Biochemist: The target is a DUF2750 domain-containing protein from Ferrimonas: MSDNPIQPEIRAFIDAVTESGQIWALSAGDDWVVVDSAEFEETDALPLFSSEAGAKAICQDEWAEYVPTAIPVAEFFDSWLESLSEDQVVVGIDWDPSLEGVEIDPFELAKLMADKEV

The starting binder is a nanobody: QVQLVESGGGVVQPGRSLRLSCAASGFTKNVGIEGWYRQAPGKQRELVAYIRIRGGSTRYADSVKGRFTISRDNSKNTMYLQMNSLKPEDTAVYYCARPLSRRSPRIYWGQGTQVTVSS

A model of the two together, with the target as the first chain:
Amino acid sequence: MSDNPIQPEIRAFIDAVTESGQIWALSAGDDWVVVDSAEFEETDALPLFSSEAGAKAICQDEWAEYVPTAIPVAEFFDSWLESLSEDQVVVGIDWDPSLEGVEIDPFELAKLMADKEV
Amino acid sequence: QVQLVESGGGVVQPGRSLRLSCAASGFTKNVGIEGWYRQAPGKQRELVAYIRIRGGSTRYADSVKGRFTISRDNSKNTMYLQMNSLKPEDTAVYYCARPLSRRSPRIYWGQGTQVTVSS
């Protein structure tokens, strides 16, 4: 039928986190690890992962001190979305260890996850 | 082993220009920000400018805005500071710095390069 407008990486992420109920991020002490966005000026990006293994793969070399940390999906959408948007932070989706991959607006990600049809 | 190395400092007269370079090596993740800081004798180290490594946006201290330009050549992993219209108050040791990520308490520093502006 018609093509799915969602990028495959985002669909796979949504499927995995919906099943597990968890999103993985990287922590550094009391802080969450963010980087600069590759796509947008004046914007940061929060790397998110659908699995602990994917998050661990990033924590090598100079980043070995960072800790994969699970966030309940409900908490992410209840408590994080507004702050990310206010701070001009987009989310990175299952990036590879070179930190290459897709970025998406956190509210757009939330919309896609709520639809479940995408 | 990560390393930052500054170069380009020197002694110049007021009104002249200098260009500083900061070569980065050993980083496998080239993300976040890089910045130039300076420290004059007897003063605290202060931010001069920073640039987002991937996004490219820049920020400047008020004291250098319009005179200094920060830039980066990502293919060479090298950051630059073009310093125009130099003044005696710009005299300081200039350091490049890269936080481990965008907002990390761990910061890698270069060893510094002296800039002296005097007549």

How does it sit?

Structural biologist: All structures and outcomes here come from computation, not experiment. Numbering runs sequentially along each chain, without an antibody scheme.

All three binding loops meet a largely acidic surface. In CDR1, Lys29 and Val31 lie against target Trp63 and Leu99. CDR2 gathers around target Asp36, while CDR3 pairs with the backbone of target Val34 and forms salt bridges to target Asp44 and Glu65. Each candidate is compared with the template, meaning the best design so far.

Biochemist: Binder Ile53 hydrogen-bonds through its backbone to target Asp36. Is Ile53 to Tyr predicted to bind better or worse?

Structural biologist: Far worse, and no reliable pose emerges. Tyrosine has the same backbone groups, so perhaps its ring cannot be accommodated without disturbing the loop.

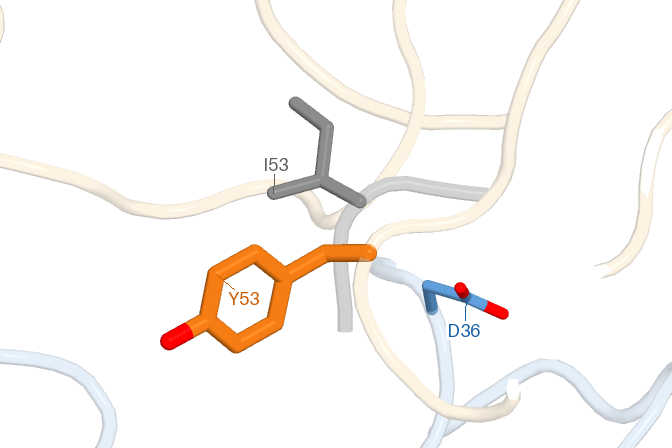
Ile53 to Tyr near target Asp36, with the old side chain gray, the new one orange and target residues blue. Only one of the repeated predictions is pictured each time, with dashes for its possible hydrogen bonds; some don't hold up in repeat predictions, and the text doesn't count them.

Biochemist: Binder Arg52 rests against target Asp36 and Glu42 and forms a salt bridge with Asp44. Is Arg52 to Leu a stronger or weaker binder?

Structural biologist: Much weaker in the prediction, with no dependable placement. Leucine's uncharged side chain probably suits this cluster of carboxylates poorly.

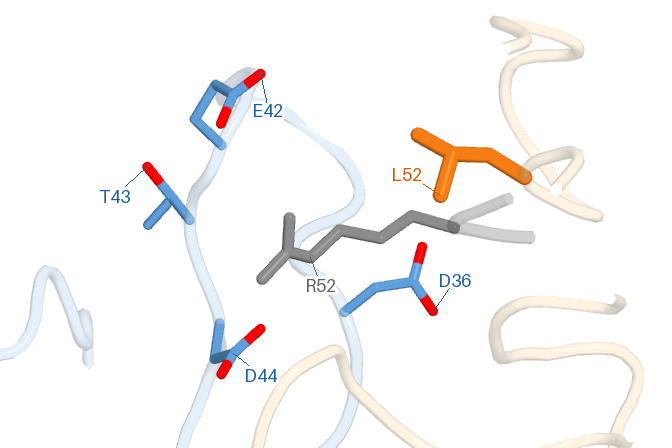
Arg52 to Leu near target Asp36, Glu42, Thr43 and Asp44.

Biochemist: Take Phe27 to Trp, Lys29 to Arg and Arg54 to Gly together. Phe27 grazes target Glu62; Lys29 contacts target Ile58, Gln60, Glu62, Trp63 and Leu99; Arg54 pairs its charge with target Asp36 and reaches Ala38 and Leu99. Weaker or stronger?

Structural biologist: Predicted weaker. Trp27 leans on target Glu62, and Arg29 adds hydrogen bonds to the target backbone at Ile58 and Pro97, but Gly54 holds no lasting contact. Losing Arg54 may outweigh the gains, though the replacements aren't separated here.

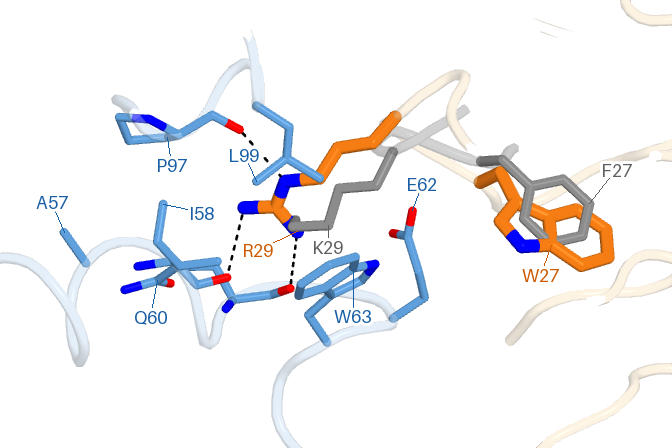
Lys29 to Arg and Phe27 to Trp near target Ile58, Gln60, Glu62, Trp63, Pro97 and Leu99.

Biochemist: Gly55 in CDR2 only brushes target Asp36, Ser37 and Glu41. If I order Gly55 to Arg, should I expect better or worse binding?

Structural biologist: Better; predicted binding improves. Arg55 lies along target Ala38, Glu39 and Phe40, hydrogen-bonds to the Ala38 backbone and forms a salt bridge with Glu41. A long, positive side chain apparently engages an acidic loop that glycine hardly reaches. Although binder Arg59 loses its salt bridge to target Glu42, this candidate becomes the template.

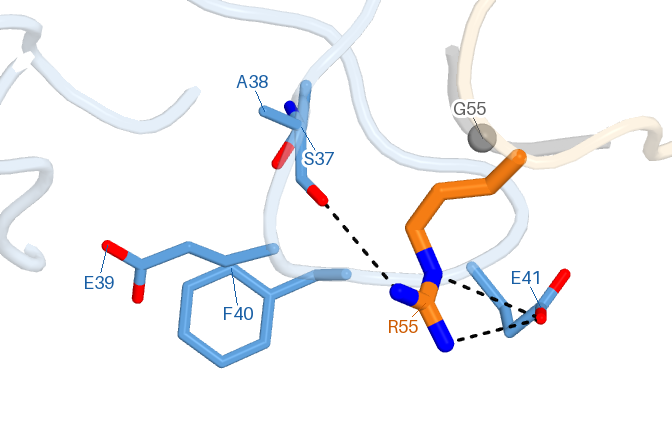
Gly55 to Arg beside target Ser37 through Glu41.

Biochemist: Next door, Arg54 holds target Asp36 by hydrogen bonding and a salt bridge, and also contacts Ala38 and Leu99. Is Arg54 to His stronger or weaker than the new template?

Structural biologist: Weaker, as modelled. His54 finds no stable partner, the pose shifts, and binder Gly32 loses its hydrogen bond to target Asp36. Like glycine, histidine probably lacks the reach and charge this position needs.

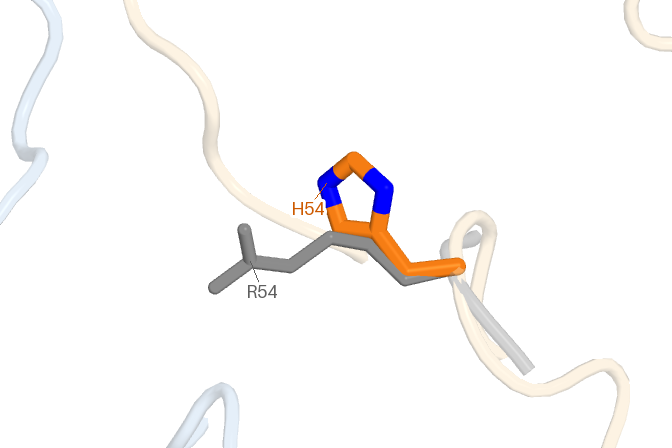
Arg54 to His, with the old binder laid onto the new pose.

Biochemist: Consider Gly26 to Lys, Arg52 to Tyr and Arg106 to Asn. Gly26 skims target Glu62, while Arg52 and Arg106 form salt bridges with target Asp44 and Glu65, respectively. Weaker or stronger?

Structural biologist: Predicted to be far weaker. Both salt bridges disappear. Tyr52 still meets target Asp36, but Lys26 and Asn106 make only glancing contact, and binder Ile53 and Arg54 lose their backbone hydrogen bonds to that aspartate. Lost charge pairing is a plausible cause, without singling out one replacement.

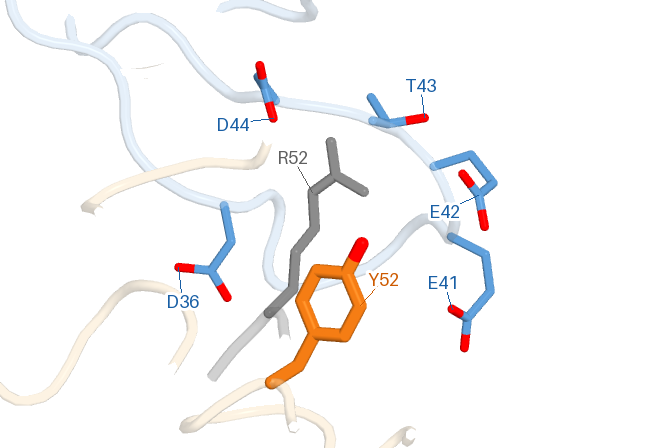
Arg52 to Tyr near target Asp36 and Glu41 through Asp44.

Biochemist: What about Lys29 to Arg, Val31 to Leu and Arg103 to His? Lys29 and Val31 share target Trp63 and Leu99, Val31 also meets target Val35, and Arg103 now just grazes target Asp31. Better or worse?

Structural biologist: Far worse; predicted binding drops sharply. There is no trustworthy pose to read contacts from. Larger side chains at 29 and 31 might crowd their shared patch, but that is conjecture.

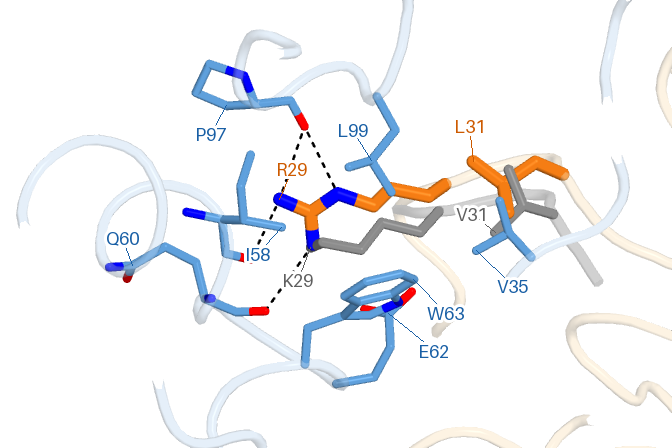
Lys29 to Arg and Val31 to Leu near target Val35, Ile58, Trp63 and Leu99.

Biochemist: In CDR3, take Leu100 to Ile, Arg102 to Thr and Pro105 to Glu. Leu100 touches target Glu62 and Tyr66, Arg102 pairs backbones with target Val34 and charges with Asp44, and Pro105 brushes target Asp31. Is this candidate stronger or weaker?

Structural biologist: Stronger by prediction, so all three join Arg55 in the template. Ile100's backbone hydrogen-bonds to target Tyr66. Thr102 keeps the backbone pairing, adds a side-chain hydrogen bond to target Val34's backbone, and nestles against Val34, Val35 and Asp44. Glu105 stays peripheral, while binder Arg103 takes over the salt bridge to target Asp44. Threonine may fit more closely while its neighbour supplies the charge, but the gain belongs to the set.

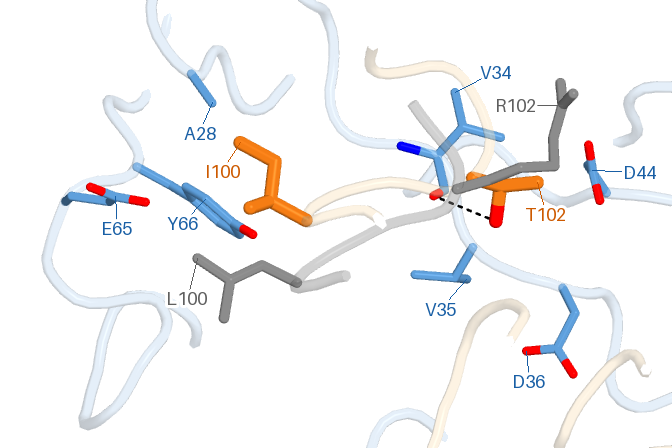
Arg102 to Thr and Leu100 to Ile near target Val34, Val35, Asp44 and Tyr66.

Biochemist: Binder Gly32 makes a backbone hydrogen bond to target Asp36. Weaker or stronger with Gly32 to Pro?

Structural biologist: Much weaker in the model, which cannot settle on a pose. Proline lacks the amide hydrogen and restricts backbone shape, and either could disrupt that bond.

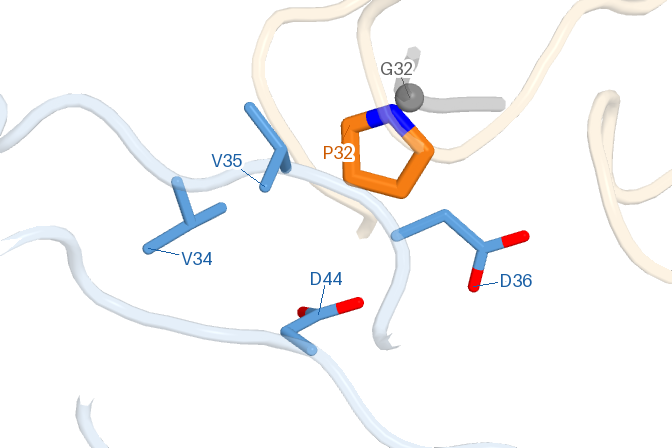
Gly32 to Pro near target Val34, Val35, Asp36 and Asp44.

Biochemist: Binder Thr102 hydrogen-bonds to target Val34 through both backbone and side chain. Would Thr102 to Leu bind better or worse?

Structural biologist: Worse; computed binding drops. Leucine preserves the backbone pairing and the same neighbours, but has no hydroxyl for the side-chain bond, which likely matters. Binder Thr28 also loses a hydrogen bond to target Asp61.

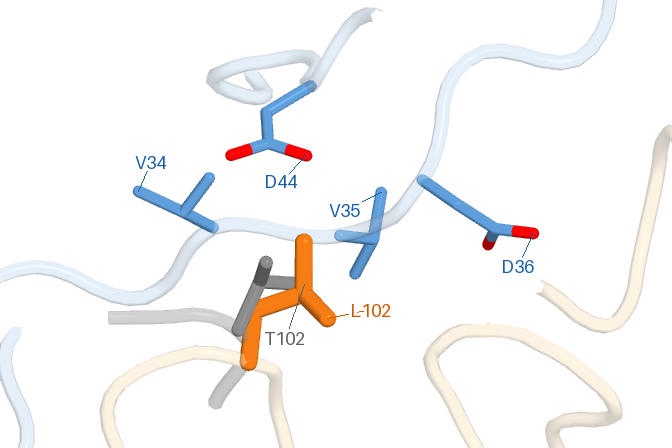
Thr102 to Leu near target Val34, Val35, Asp36 and Asp44.

Biochemist: Binder Lys29 lies across target Trp63 and Leu99 and hydrogen-bonds with Gln60 and Glu62. Is Lys29 to Phe stronger or weaker?

Structural biologist: Neither; it is predicted about on par, and the template keeps lysine. Phe29 contacts target Gln60, Glu62, Trp63, Pro97 and Leu99 and retains its backbone bond to Glu62. Broader packing may offset the lost hydrogen bonds from Lys29 to target Gln60 and from binder Thr28 to target Glu62.

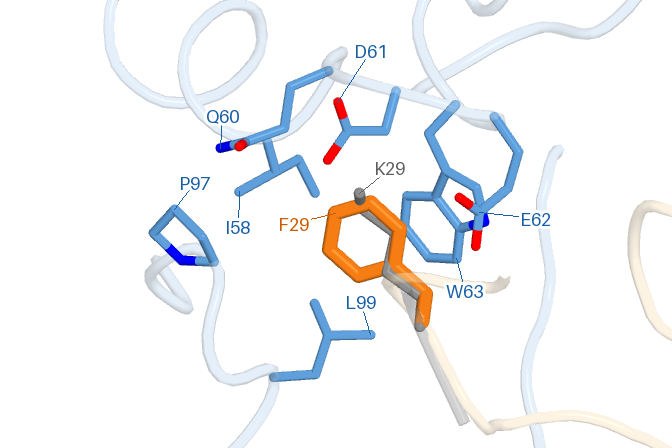
Lys29 to Phe near target Gln60, Glu62, Trp63, Pro97 and Leu99.

Biochemist: Now combine Lys29 to Arg, Ile100 to Leu and Glu105 to Pro. Lys29 sits as before, Ile100 hydrogen-bonds to target Tyr66, and Glu105 skims target Asp31. Weaker or stronger?

Structural biologist: Predicted weaker. Arg29 bonds to the target backbone at Ile58 and Pro97 but gives up Gln60, Glu62 and Trp63. Leu100 trades its hydrogen bond for packing against target Trp63 and Tyr66, and Pro105 meets target Ala28 and Asp31. The new contacts seemingly fail to repay the old, though no single replacement can be blamed.

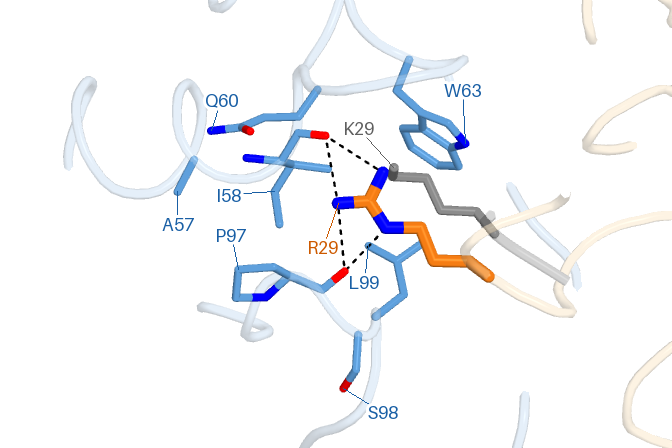
Lys29 to Arg near target Ile58, Gln60, Trp63, Pro97 and Leu99.

Biochemist: Binder Arg52 still touches target Asp36 and Glu42 and pairs with Asp44. Should I expect better or worse binding from Arg52 to Thr?

Structural biologist: Worse, according to the prediction. Of those partners, Thr52 keeps only Asp36. A new salt bridge between binder Arg54 and target Glu103 doesn't compensate. As with leucine and tyrosine, the likely deficit is a positive charge that reaches target Asp44.

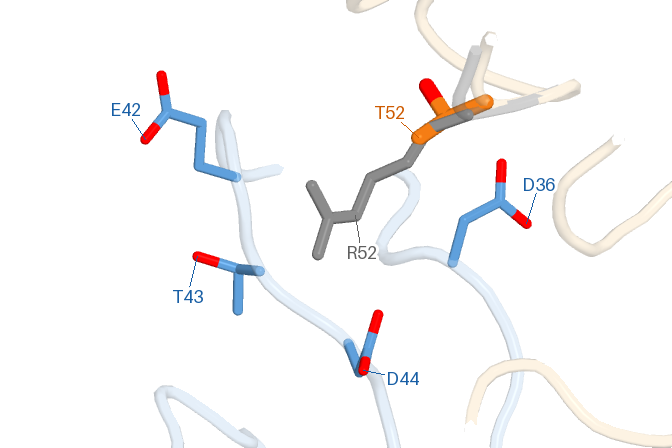
Arg52 to Thr near target Asp36, Glu42, Thr43 and Asp44.

Biochemist: Take Gly26 to Asn, Phe27 to Tyr and Thr102 to Leu. Gly26 grazes target Glu62, Phe27 now rests on it, and Thr102 hydrogen-bonds to target Val34. Is that stronger or weaker than the template?

Structural biologist: Weaker, as computed. Asn26 and Tyr27 meet target Glu62 much as their predecessors do. Leu102 adds contact with target Asp36 but again lacks the side-chain bond to Val34. Given its result alone, it probably contributes to the drop.

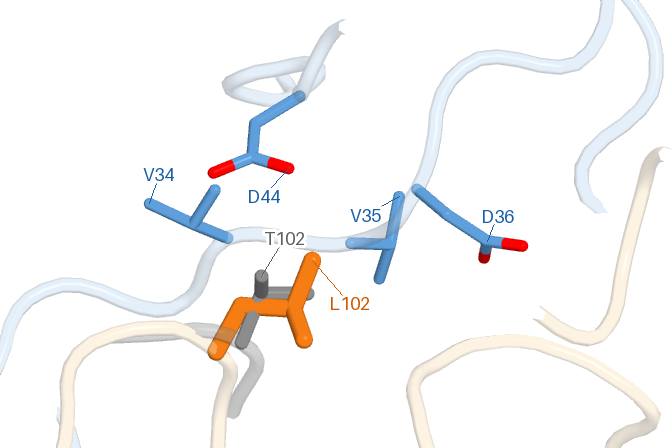
Thr102 to Leu in the combined candidate, near target Val34, Val35, Asp36 and Asp44.

Biochemist: Binder Arg59 has no persistent target contact in this template. Weaker or stronger with Arg59 to Leu?

Structural biologist: Neither; predicted binding is about the same, and arginine stays. Leucine finds no partner either, which presumably explains the indifference.

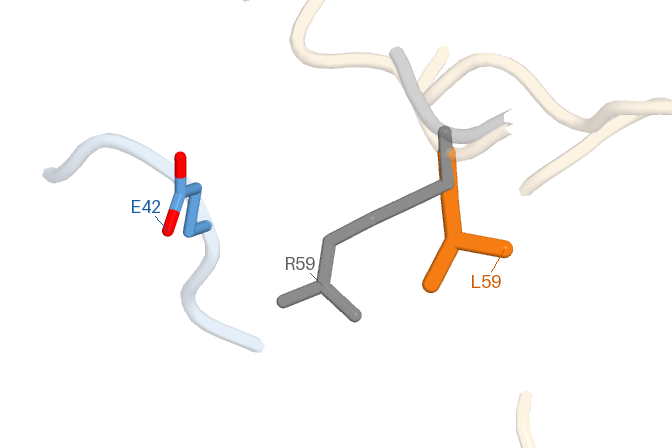
Arg59 to Leu, shown with target Glu42.

Biochemist: Binder Ile100 hydrogen-bonds through its backbone to target Tyr66. Does Ile100 to His bind better or worse?

Structural biologist: Worse; modelled binding falls. Histidine keeps that same bond, so the contacts don't explain the loss.

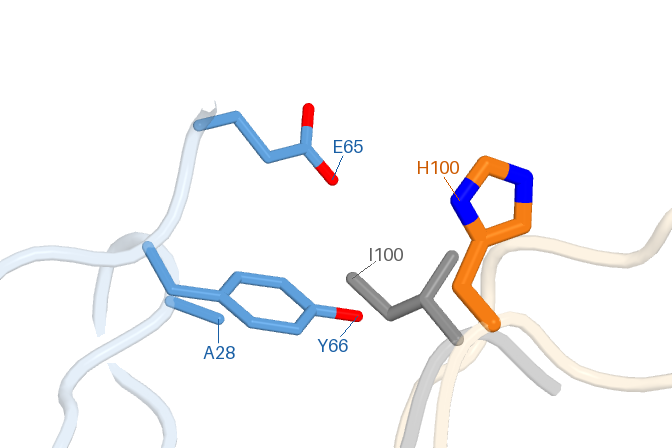
Ile100 to His near target Ala28, Glu65 and Tyr66.

Biochemist: Which design comes out best overall?

Structural biologist: The template carrying Gly55 to Arg, Leu100 to Ile, Arg102 to Thr and Pro105 to Glu. It is predicted to bind far better than the starting design, with a confidently modelled interface. Its sequence is: QVQLVESGGGVVQPGRSLRLSCAASGFTKNVGIEGWYRQAPGKQRELVAYIRIRRGSTRYADSVKGRFTISRDNSKNTMYLQMNSLKPEDTAVYYCARPISTRSERIYWGQGTQVTVSS

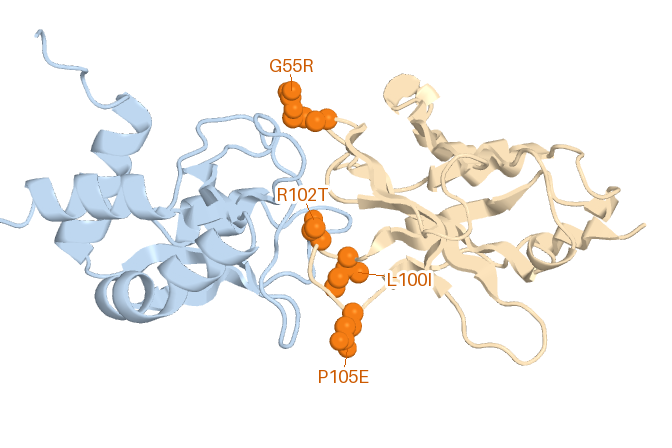
The whole final complex, with the target pale blue, the binder pale orange and side chains that differ from the start as orange spheres.

Biochemist: So what does this target want from a binder?

Structural biologist: The predictions favor long, positive side chains where they can reach a carboxylate: binder Arg52, Arg54 and Arg55 facing target Asp44, Asp36 and Glu41, respectively. Binder Arg103 also pairs with target Asp44 and Asp87, and Arg106 with target Glu65, though neither arginine is tested alone. A charge without a partner, as at binder 59, seems dispensable.

In CDR3, they favor a small hydroxyl-bearing threonine at 102 against target Val34, and isoleucine over histidine at 100. In CDR1, positions 29 and 31 cover target Trp63 and Leu99, with lysine or phenylalanine serving at 29 and valine retained at 31.

They argue against proline at binder 32 or tyrosine at 53, where the backbone holds target Asp36, and against giving up arginine at 52 or 54. Arginine at binder 29 appears only in losing combinations, so it merits caution, although its own effect is unresolved.